Recognition of a DUF971 domain by a nanobody

The surface covered by the nanobody was formed by two stretches of a DUF971 domain-containing protein from Ignavibacteriota: a strand near the amino terminus, and a later strand with its adjoining loops. Both mixed nonpolar side chains with charged ones and offered backbone groups for hydrogen bonding.

Target sequence: MNISPVKINIKDSRYLCINWDDGSESMLQLANLRKSCPCASCVAEKLNKPATYIPLLASAQLTIKDIKMVGNYAIQLVWQDEHDTGIYTFDKLKEGEY

Starting nanobody sequence: EVQLVESGGGLVRAGGSLRLSCAASLRSSDIRIVSMGWFRQDPGKEREFVAAIDGRGSSTSYPDSVKGRFTISKDNARNAVYLQMNNLKPEDTAVYYCAVIVLYDSSREYYFYWGQGTQVTVSS

Here is the predicted structure of the unmutated complex.
Amino acid sequence: MNISPVKINIKDSRYLCINWDDGSESMLQLANLRKSCPCASCVAEKLNKPATYIPLLASAQLTIKDIKMVGNYAIQLVWQDEHDTGIYTFDKLKEGEY
Amino acid sequence: EVQLVESGGGLVRAGGSLRLSCAASLRSSDIRIVSMGWFRQDPGKEREFVAAIDGRGSSTSYPDSVKGRFTISKDNARNAVYLQMNNLKPEDTAVYYCAVIVLYDSSREYYFYWGQGTQVTVSS
Repeated sequence: MNISPVKINIKDSRYLCINWDDGSESMLQLANLRKSCPCASCVAEKLNKPATYIPLLASAQLTIKDIKMVGNYAIQLVWQDEHDTGIYTFDKLKEGEY
Repeated sequence: EVQLVESGGGLVRAGGSLRLSCAASLRSSDIRIVSMGWFRQDPGKEREFVAAIDGRGSSTSYPDSVKGRFTISKDNARNAVYLQMNNLKPEDTAVYYCAVIVLYDSSREYYFYWGQGTQVTVSS
């Protein structure tokens, strides 16, 4: 059976916390989720930067405005700076790959 | 808690149309609908995404398998979502489930709820 979230919340303004339907839990840093955004634009930007590059991220880039359902396999994170093109799969969220 | 009531399923010949309805009952004014959608599942198969609409009704999403044939719409006053299914094919036969993501404003928690399902059968 496909894994699905039951509950999602933000903890301490720093973590995306997910309760899964198999009873497990995930706690992912918002900063890591934003830095690892899988959308084409973010991936292209990372490829054009040196490996030692550390992005300067403003508070609005690290604050979740909304979460949207994407199929049966992912969520879309909408950030306060209106960046909303990142699709985060449940498998990778559960495995902590972000 | 949120309760979902689906209706509109049934038996239809290939090429026909059906309209599914899903109404969400919210037990508290602290709860806001963030997204509503439709999924379908055949026995023994994985659940398949069919359509989604955001809480404002301004953004919709469909997989290629139904794009151009299915349309999702929302009645915000009734907290209801509809799925218009046209040009139905035998491959569309499944149990169709309504799903909703809600946000509890005071706790800032998102919850996922699923309906009980309604059967759609498309005969060749």

Nothing was assayed; all structures and effects on binding were predicted by a model. Residues were numbered sequentially along each chain, not by an antibody scheme. Every substitution was made in the binder, and each mutant was built from and compared with the reference, the best design up to that point.

In the starting design, the binder's CDR3 loop ran along target Val6 to Asn9. Its framework lay against target Met69, Gly71 and Asn72, and its CDR2 residue Asp54 formed a salt bridge with target Lys68.

Swapping in Glu109Asn, Tyr110Asn and Phe112Tyr, all in CDR3, gave a far weaker predicted binder. Glu109 had formed a salt bridge with target Lys7. Tyr110 and Phe112 had made backbone hydrogen bonds to target Ile8 and Val6, respectively, with their rings against nonpolar side chains. The mutant could not be placed reliably, so the effects of losing a charge and adding polarity could not be separated.

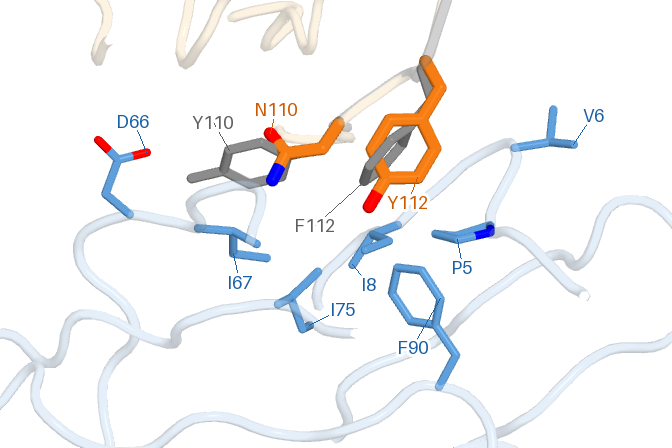
Phe112Tyr and Tyr110Asn laid onto the earlier pose near target Pro5, Ile8 and Ile67, with old side chains gray, new ones orange and target residues blue. Only one of the repeated predictions is pictured each time, with dashes for its possible hydrogen bonds; a bond that most other predictions lack is treated as absent in the text.

Glu109Gly, Tyr110Leu and Phe112Leu against the reference: the predicted advantage lay heavily with the reference. Again no dependable binding geometry emerged. Leucine preserved nonpolar character at the two aromatic positions, but its shape may have fitted poorly, and glycine both removed the salt-bridging group and could have loosened the loop.

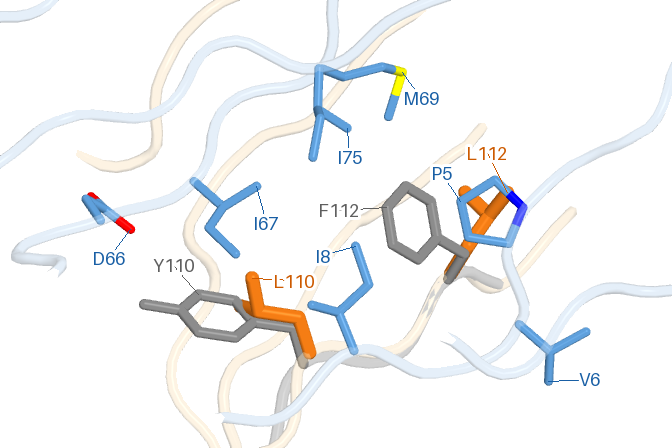
Tyr110Leu and Phe112Leu laid onto the earlier pose beside target Pro5, Ile8, Ile67 and Ile75.

Val34Ser, in CDR1, made a much better binder in the prediction. Valine had only grazed target Asp66 and Ile67, whereas serine hydrogen-bonded to Asp66 and to the backbone of Ile67. The neighboring binder residue Ser35 also gained packing against target Lys68 and Met69 and a hydrogen bond to the Met69 backbone. A small hydroxyl-bearing side chain probably satisfied polar groups that valine could not, letting the loop settle closer. This mutant became the reference.

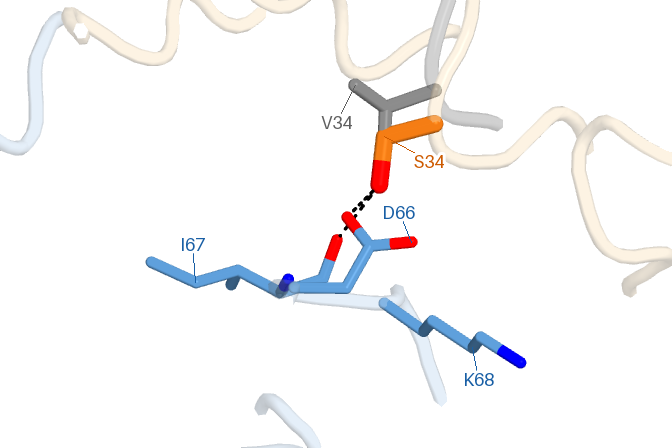
Val34Ser beside target Asp66, Ile67 and Lys68.

With Ile101Leu, Arg108Thr and Phe112Gln swapped into CDR3, the binder was predicted to end up far weaker. Ile101 had rested on target Ile67 through Met69, Phe112 on Pro5, Val6, Ile8 and Ile75, and Arg108 had made only glancing contact. A polar amide seemed ill suited to the phenylalanine's nonpolar site, but without a credible pose no single substitution could be blamed.

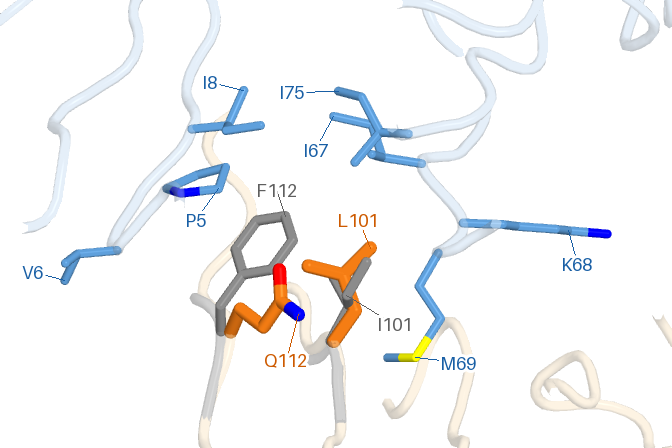
Phe112Gln and Ile101Leu laid onto the earlier pose among target Pro5, Ile8, Met69 and Ile75.

Between Asp54Asn and the reference, computed binding favored the reference. Asparagine still lay against target Lys68, but the salt bridge was gone. Because the two side chains are nearly the same size, the loss most likely reflected the missing negative charge.

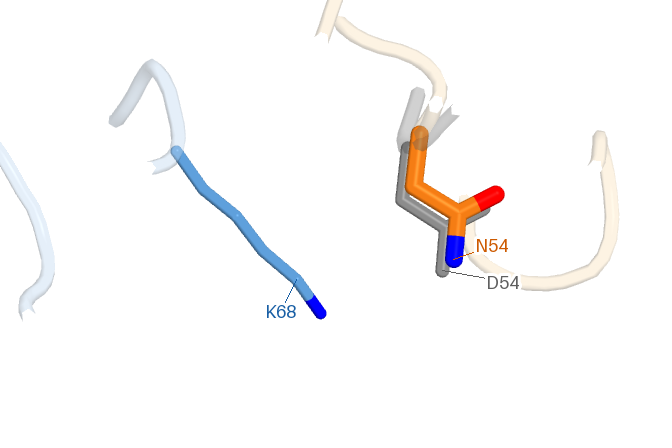
Asp54Asn next to target Lys68.

Ser34Asp, Glu109Ala and Tyr110Phe produced a much worse predicted binder, with no trustworthy pose. The substitutions put a carboxylate where serine had bonded to target Asp66, removed the partner of target Lys7, and deleted the tyrosine hydroxyl, the likely donor in a hydrogen bond to the backbone of target Lys65. Charge repulsion was a plausible, though untested, cause here.

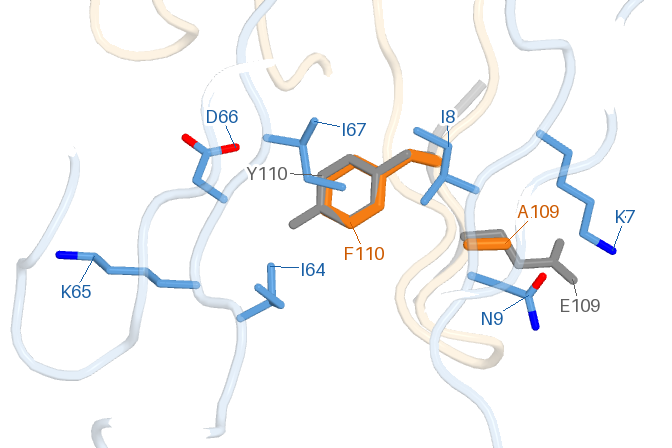
Tyr110Phe and Glu109Ala near target Lys7, Ile8, Lys65 and Ile67.

Introducing Ile101Leu alone left the binder far weaker in the model. Leucine touched the same target residues as isoleucine, Ile67, Lys68 and Met69, so the local contacts did not explain the loss. Elsewhere, binder Ser35 left target Lys68 and the framework contacts shifted around target Val70 to Tyr73. Moving the side-chain branch may have altered how the whole binder sat.

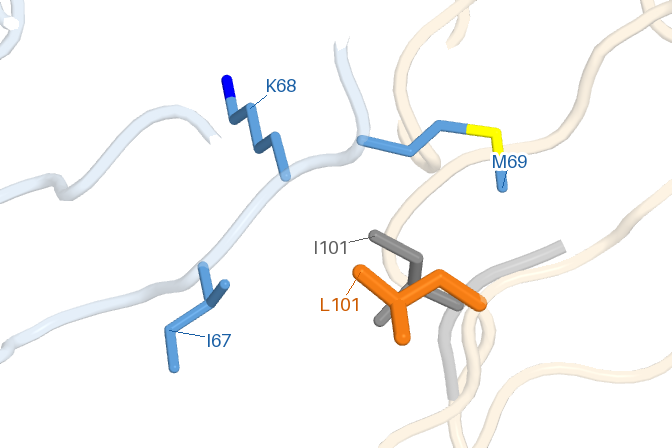
Ile101Leu against target Ile67, Lys68 and Met69.

Tyr111Leu against the reference was a predicted tie. Both CDR3 side chains lay along target Lys7, and the loss of a contact between binder Phe39 and target Met69 had no evident cost. The position apparently did not need an aromatic ring. The reference was retained.

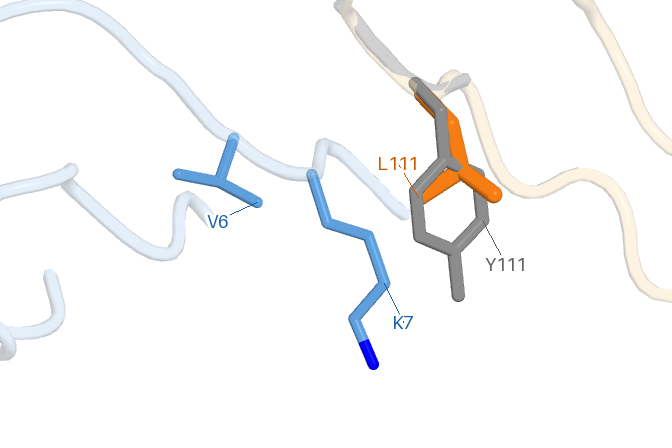
Tyr111Leu beside target Val6 and Lys7.

Ala52Glu and Asp54Tyr in CDR2, with Arg108Ile in CDR3, yielded a much worse binder by computation. Each new residue made a hydrogen bond to the target: Glu52 to the Met69 backbone, Tyr54 to Asp66, and Ile108, through its own backbone, to that of Ile10. However, the salt bridge to target Lys68 disappeared, as did the bonds from binder Ser34 and Ser35 to the target backbone. The new contacts seemingly did not repay those they displaced.

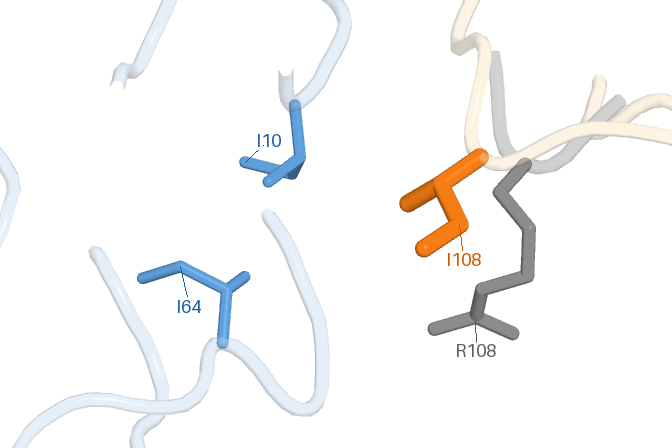
Arg108Ile near target Ile10 and Ile64.

Once Asp54Trp, Tyr110Asn and Tyr111Asp were swapped in, expected binding was far weaker. The mutant gave up the charge paired with target Lys68, the ring packed against target Ile8 and Ile67, and the ring alongside target Lys7. Its position on the target was too uncertain to show which change mattered most.

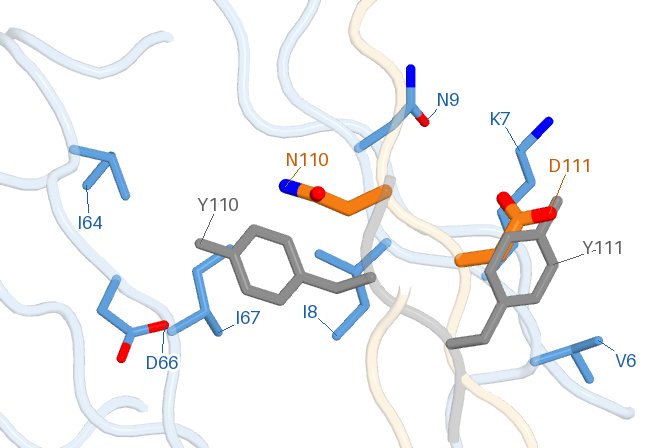
Tyr110Asn and Tyr111Asp near target Lys7, Ile8 and Ile67.

When Asp105Glu, Tyr110Phe and Tyr111Leu in CDR3 were set against the reference, the predicted advantage went to the mutant. Position 105 made no consistent target contact before or after, and Leu111 stayed on target Lys7. Phe110 kept the backbone bond to target Ile8 and lost the hydrogen bond to Lys65, while its packing moved from Ile8 to Ile64 and persisted on Asp66 and Ile67. Binder Ser34 lost its bond to the Ile67 backbone.

Since Tyr111Leu alone had been neutral, a better nonpolar fit at 110 was a reasonable inference, although no mutant isolated it. All three substitutions were carried into the new reference.

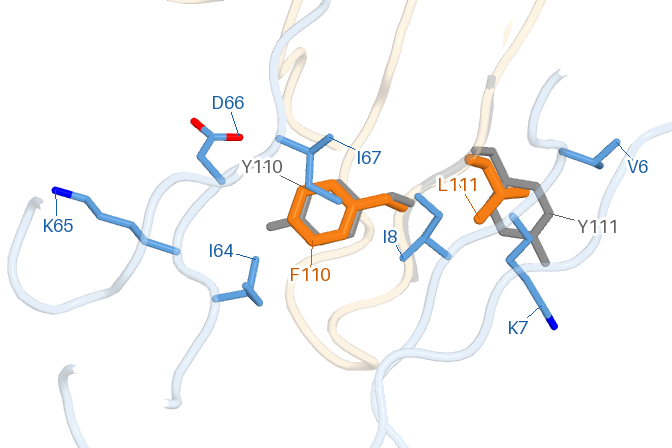
Tyr110Phe and Tyr111Leu beside target Lys7, Ile8, Ile64 and Ile67.

Ser61Glu, Ile101Val and Leu111Asn made a much worse predicted binder. In CDR2, Glu61 lost serine's hydrogen bond to the backbone of target Val70. The shorter Val101 reached target Met69 but no longer Ile67, while Asn111 remained on target Lys7. Framework residue Phe49 also let go of target Val70 and Asn72. Thinner packing may have contributed, but the three effects were entangled.

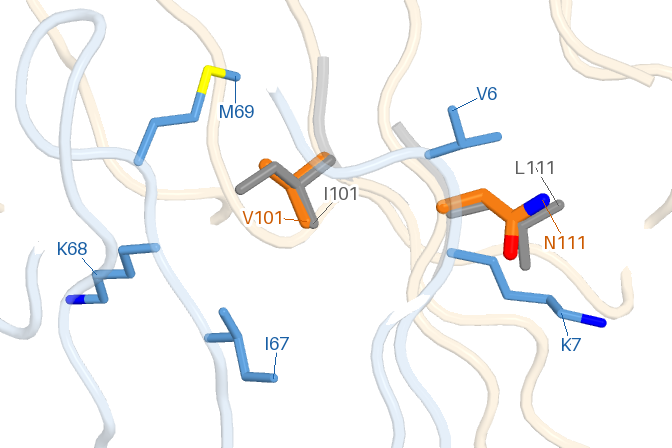
Ile101Val and Leu111Asn near target Lys7, Ile67 and Met69.

Swapping in Ser34Glu by itself gave a binder modelled as far weaker. The hydrogen bond to target Asp66 was replaced by a close approach of two negative charges. Repulsion was the likely cause, and it could also have affected the earlier mutant with aspartate here. Polarity alone was evidently not enough at this position.

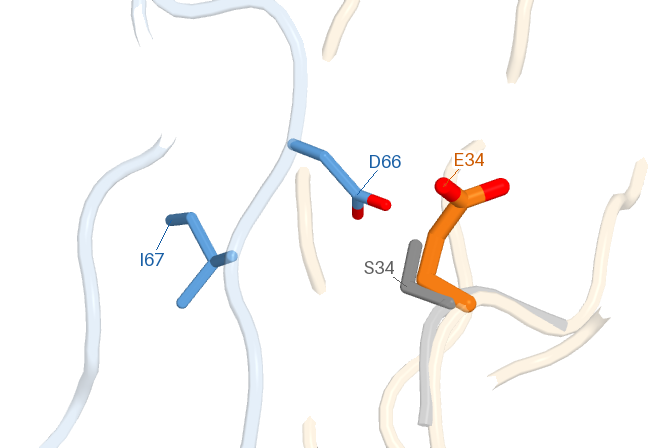
Ser34Glu beside target Asp66 and Ile67.

Leu111Lys and the reference came out about level in predicted binding. Lysine packed against target Lys7 as leucine had, presumably through the hydrocarbon part of its side chain. The salt bridge between binder Glu109 and Lys7 was lost without a net penalty, suggesting that this pair was not essential. Leucine was kept.

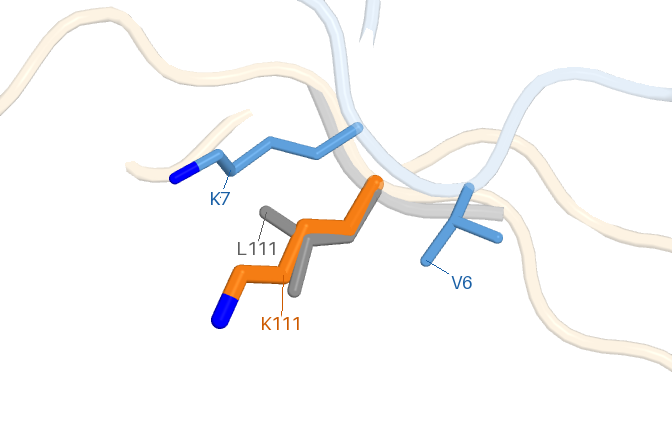
Leu111Lys alongside target Val6 and Lys7.

Ser61Met brought no appreciable change in computed binding. Methionine exchanged serine's hydrogen bond to the backbone of target Val70 for packing against the same residue. The two interactions appeared to be of similar worth, and serine stayed in the reference.

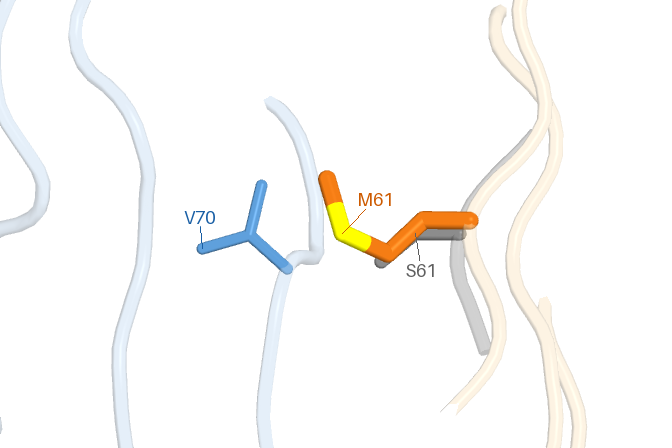
Ser61Met next to target Val70.

With Phe112His swapped in, the binder was predicted to be far weaker, and no convincing pose was found. Phenylalanine had lain among target Pro5, Val6, Ile8 and Ile75. Histidine is also aromatic, but smaller and polar, and its ring nitrogens would probably have lacked partners in that nonpolar setting.

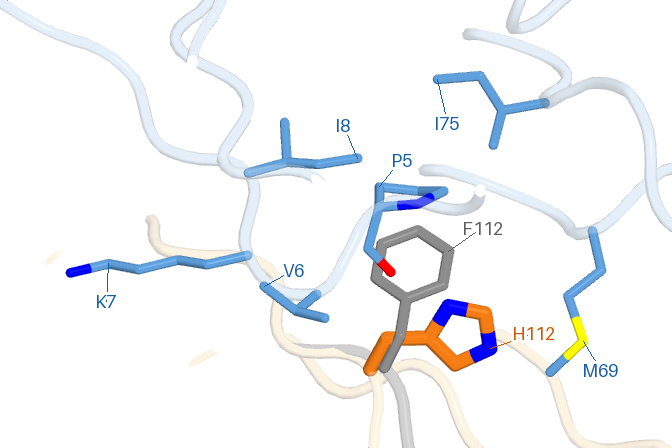
Phe112His among target Pro5, Val6, Ile8 and Ile75.

For Phe112Val against the reference, the predicted advantage was the reference's. Valine preserved the backbone hydrogen bond and packing with target Val6 but lost Pro5, Ile8 and Ile75, and CDR1 and CDR2 contacts rearranged. The penalty was milder than with histidine, suggesting that the site tolerated a small nonpolar group better than a polar one, while still preferring to be filled.

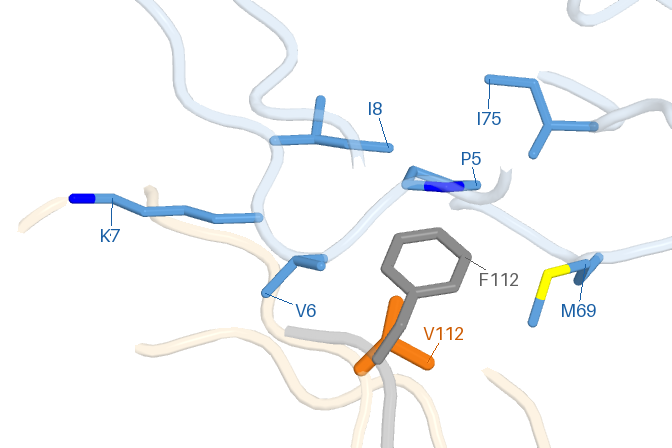
Phe112Val among target Pro5, Val6, Ile8 and Ile75.

Ser34Phe, Arg108Trp and Leu111Ile resulted in a much worse predicted binder that could not be positioned with confidence. Ser34 had bonded to target Asp66, and Arg108 in this reference had bonded to the backbone of target Ile64 and Lys65. Bulky rings may have disrupted both polar sites, though a contribution from isoleucine beside target Lys7 could not be excluded.

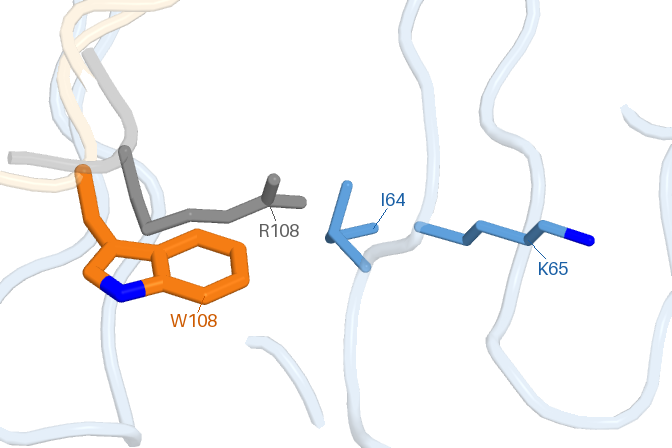
Arg108Trp near target Ile64 and Lys65.

The best design overall carried Val34Ser, Asp105Glu, Tyr110Phe and Tyr111Leu. It was predicted to bind far better than the starting nanobody, with moderate confidence in the modelled interface.

Final sequence: EVQLVESGGGLVRAGGSLRLSCAASLRSSDIRISSMGWFRQDPGKEREFVAAIDGRGSSTSYPDSVKGRFTISKDNARNAVYLQMNNLKPEDTAVYYCAVIVLYESSREFLFYWGQGTQVTVSS

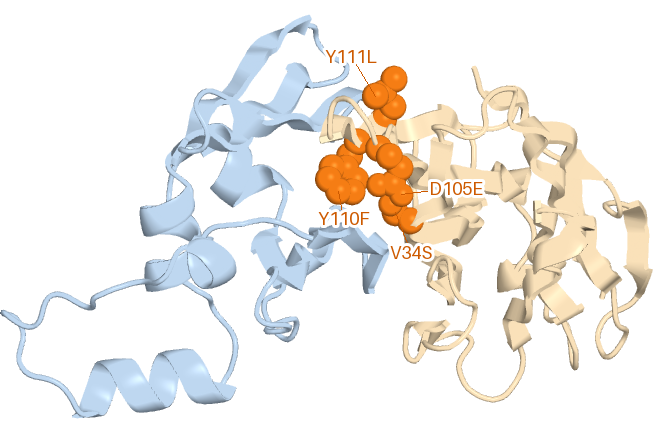
The final complex, with the target pale blue, the binder pale orange and side chains that differ from the start as orange spheres.

The predictions favored a binder whose CDR3 backbone paired with target Val6 and Ile8 and whose side chains filled the nonpolar sites nearby. That meant phenylalanine at 112 against target Pro5, Ile8 and Ile75, isoleucine at 101 against target Ile67 and Met69, and, less certainly, phenylalanine at 110 against target Ile64 and Ile67. The charged target residues were best met by a small neutral hydrogen-bond donor at binder position 34, facing Asp66, and a carboxylate at 54, facing Lys68. Binder Arg32 also paired with target Asp66, and Ser35 and Phe49 held target Lys68 through Asn72, but these were never varied.

Binder positions 61 and 111 allowed some latitude. The predictions disfavored a negative charge at 34, removal of the charge at 54, a polar or undersized side chain at 112, and even the seemingly conservative exchange of isoleucine for leucine at 101.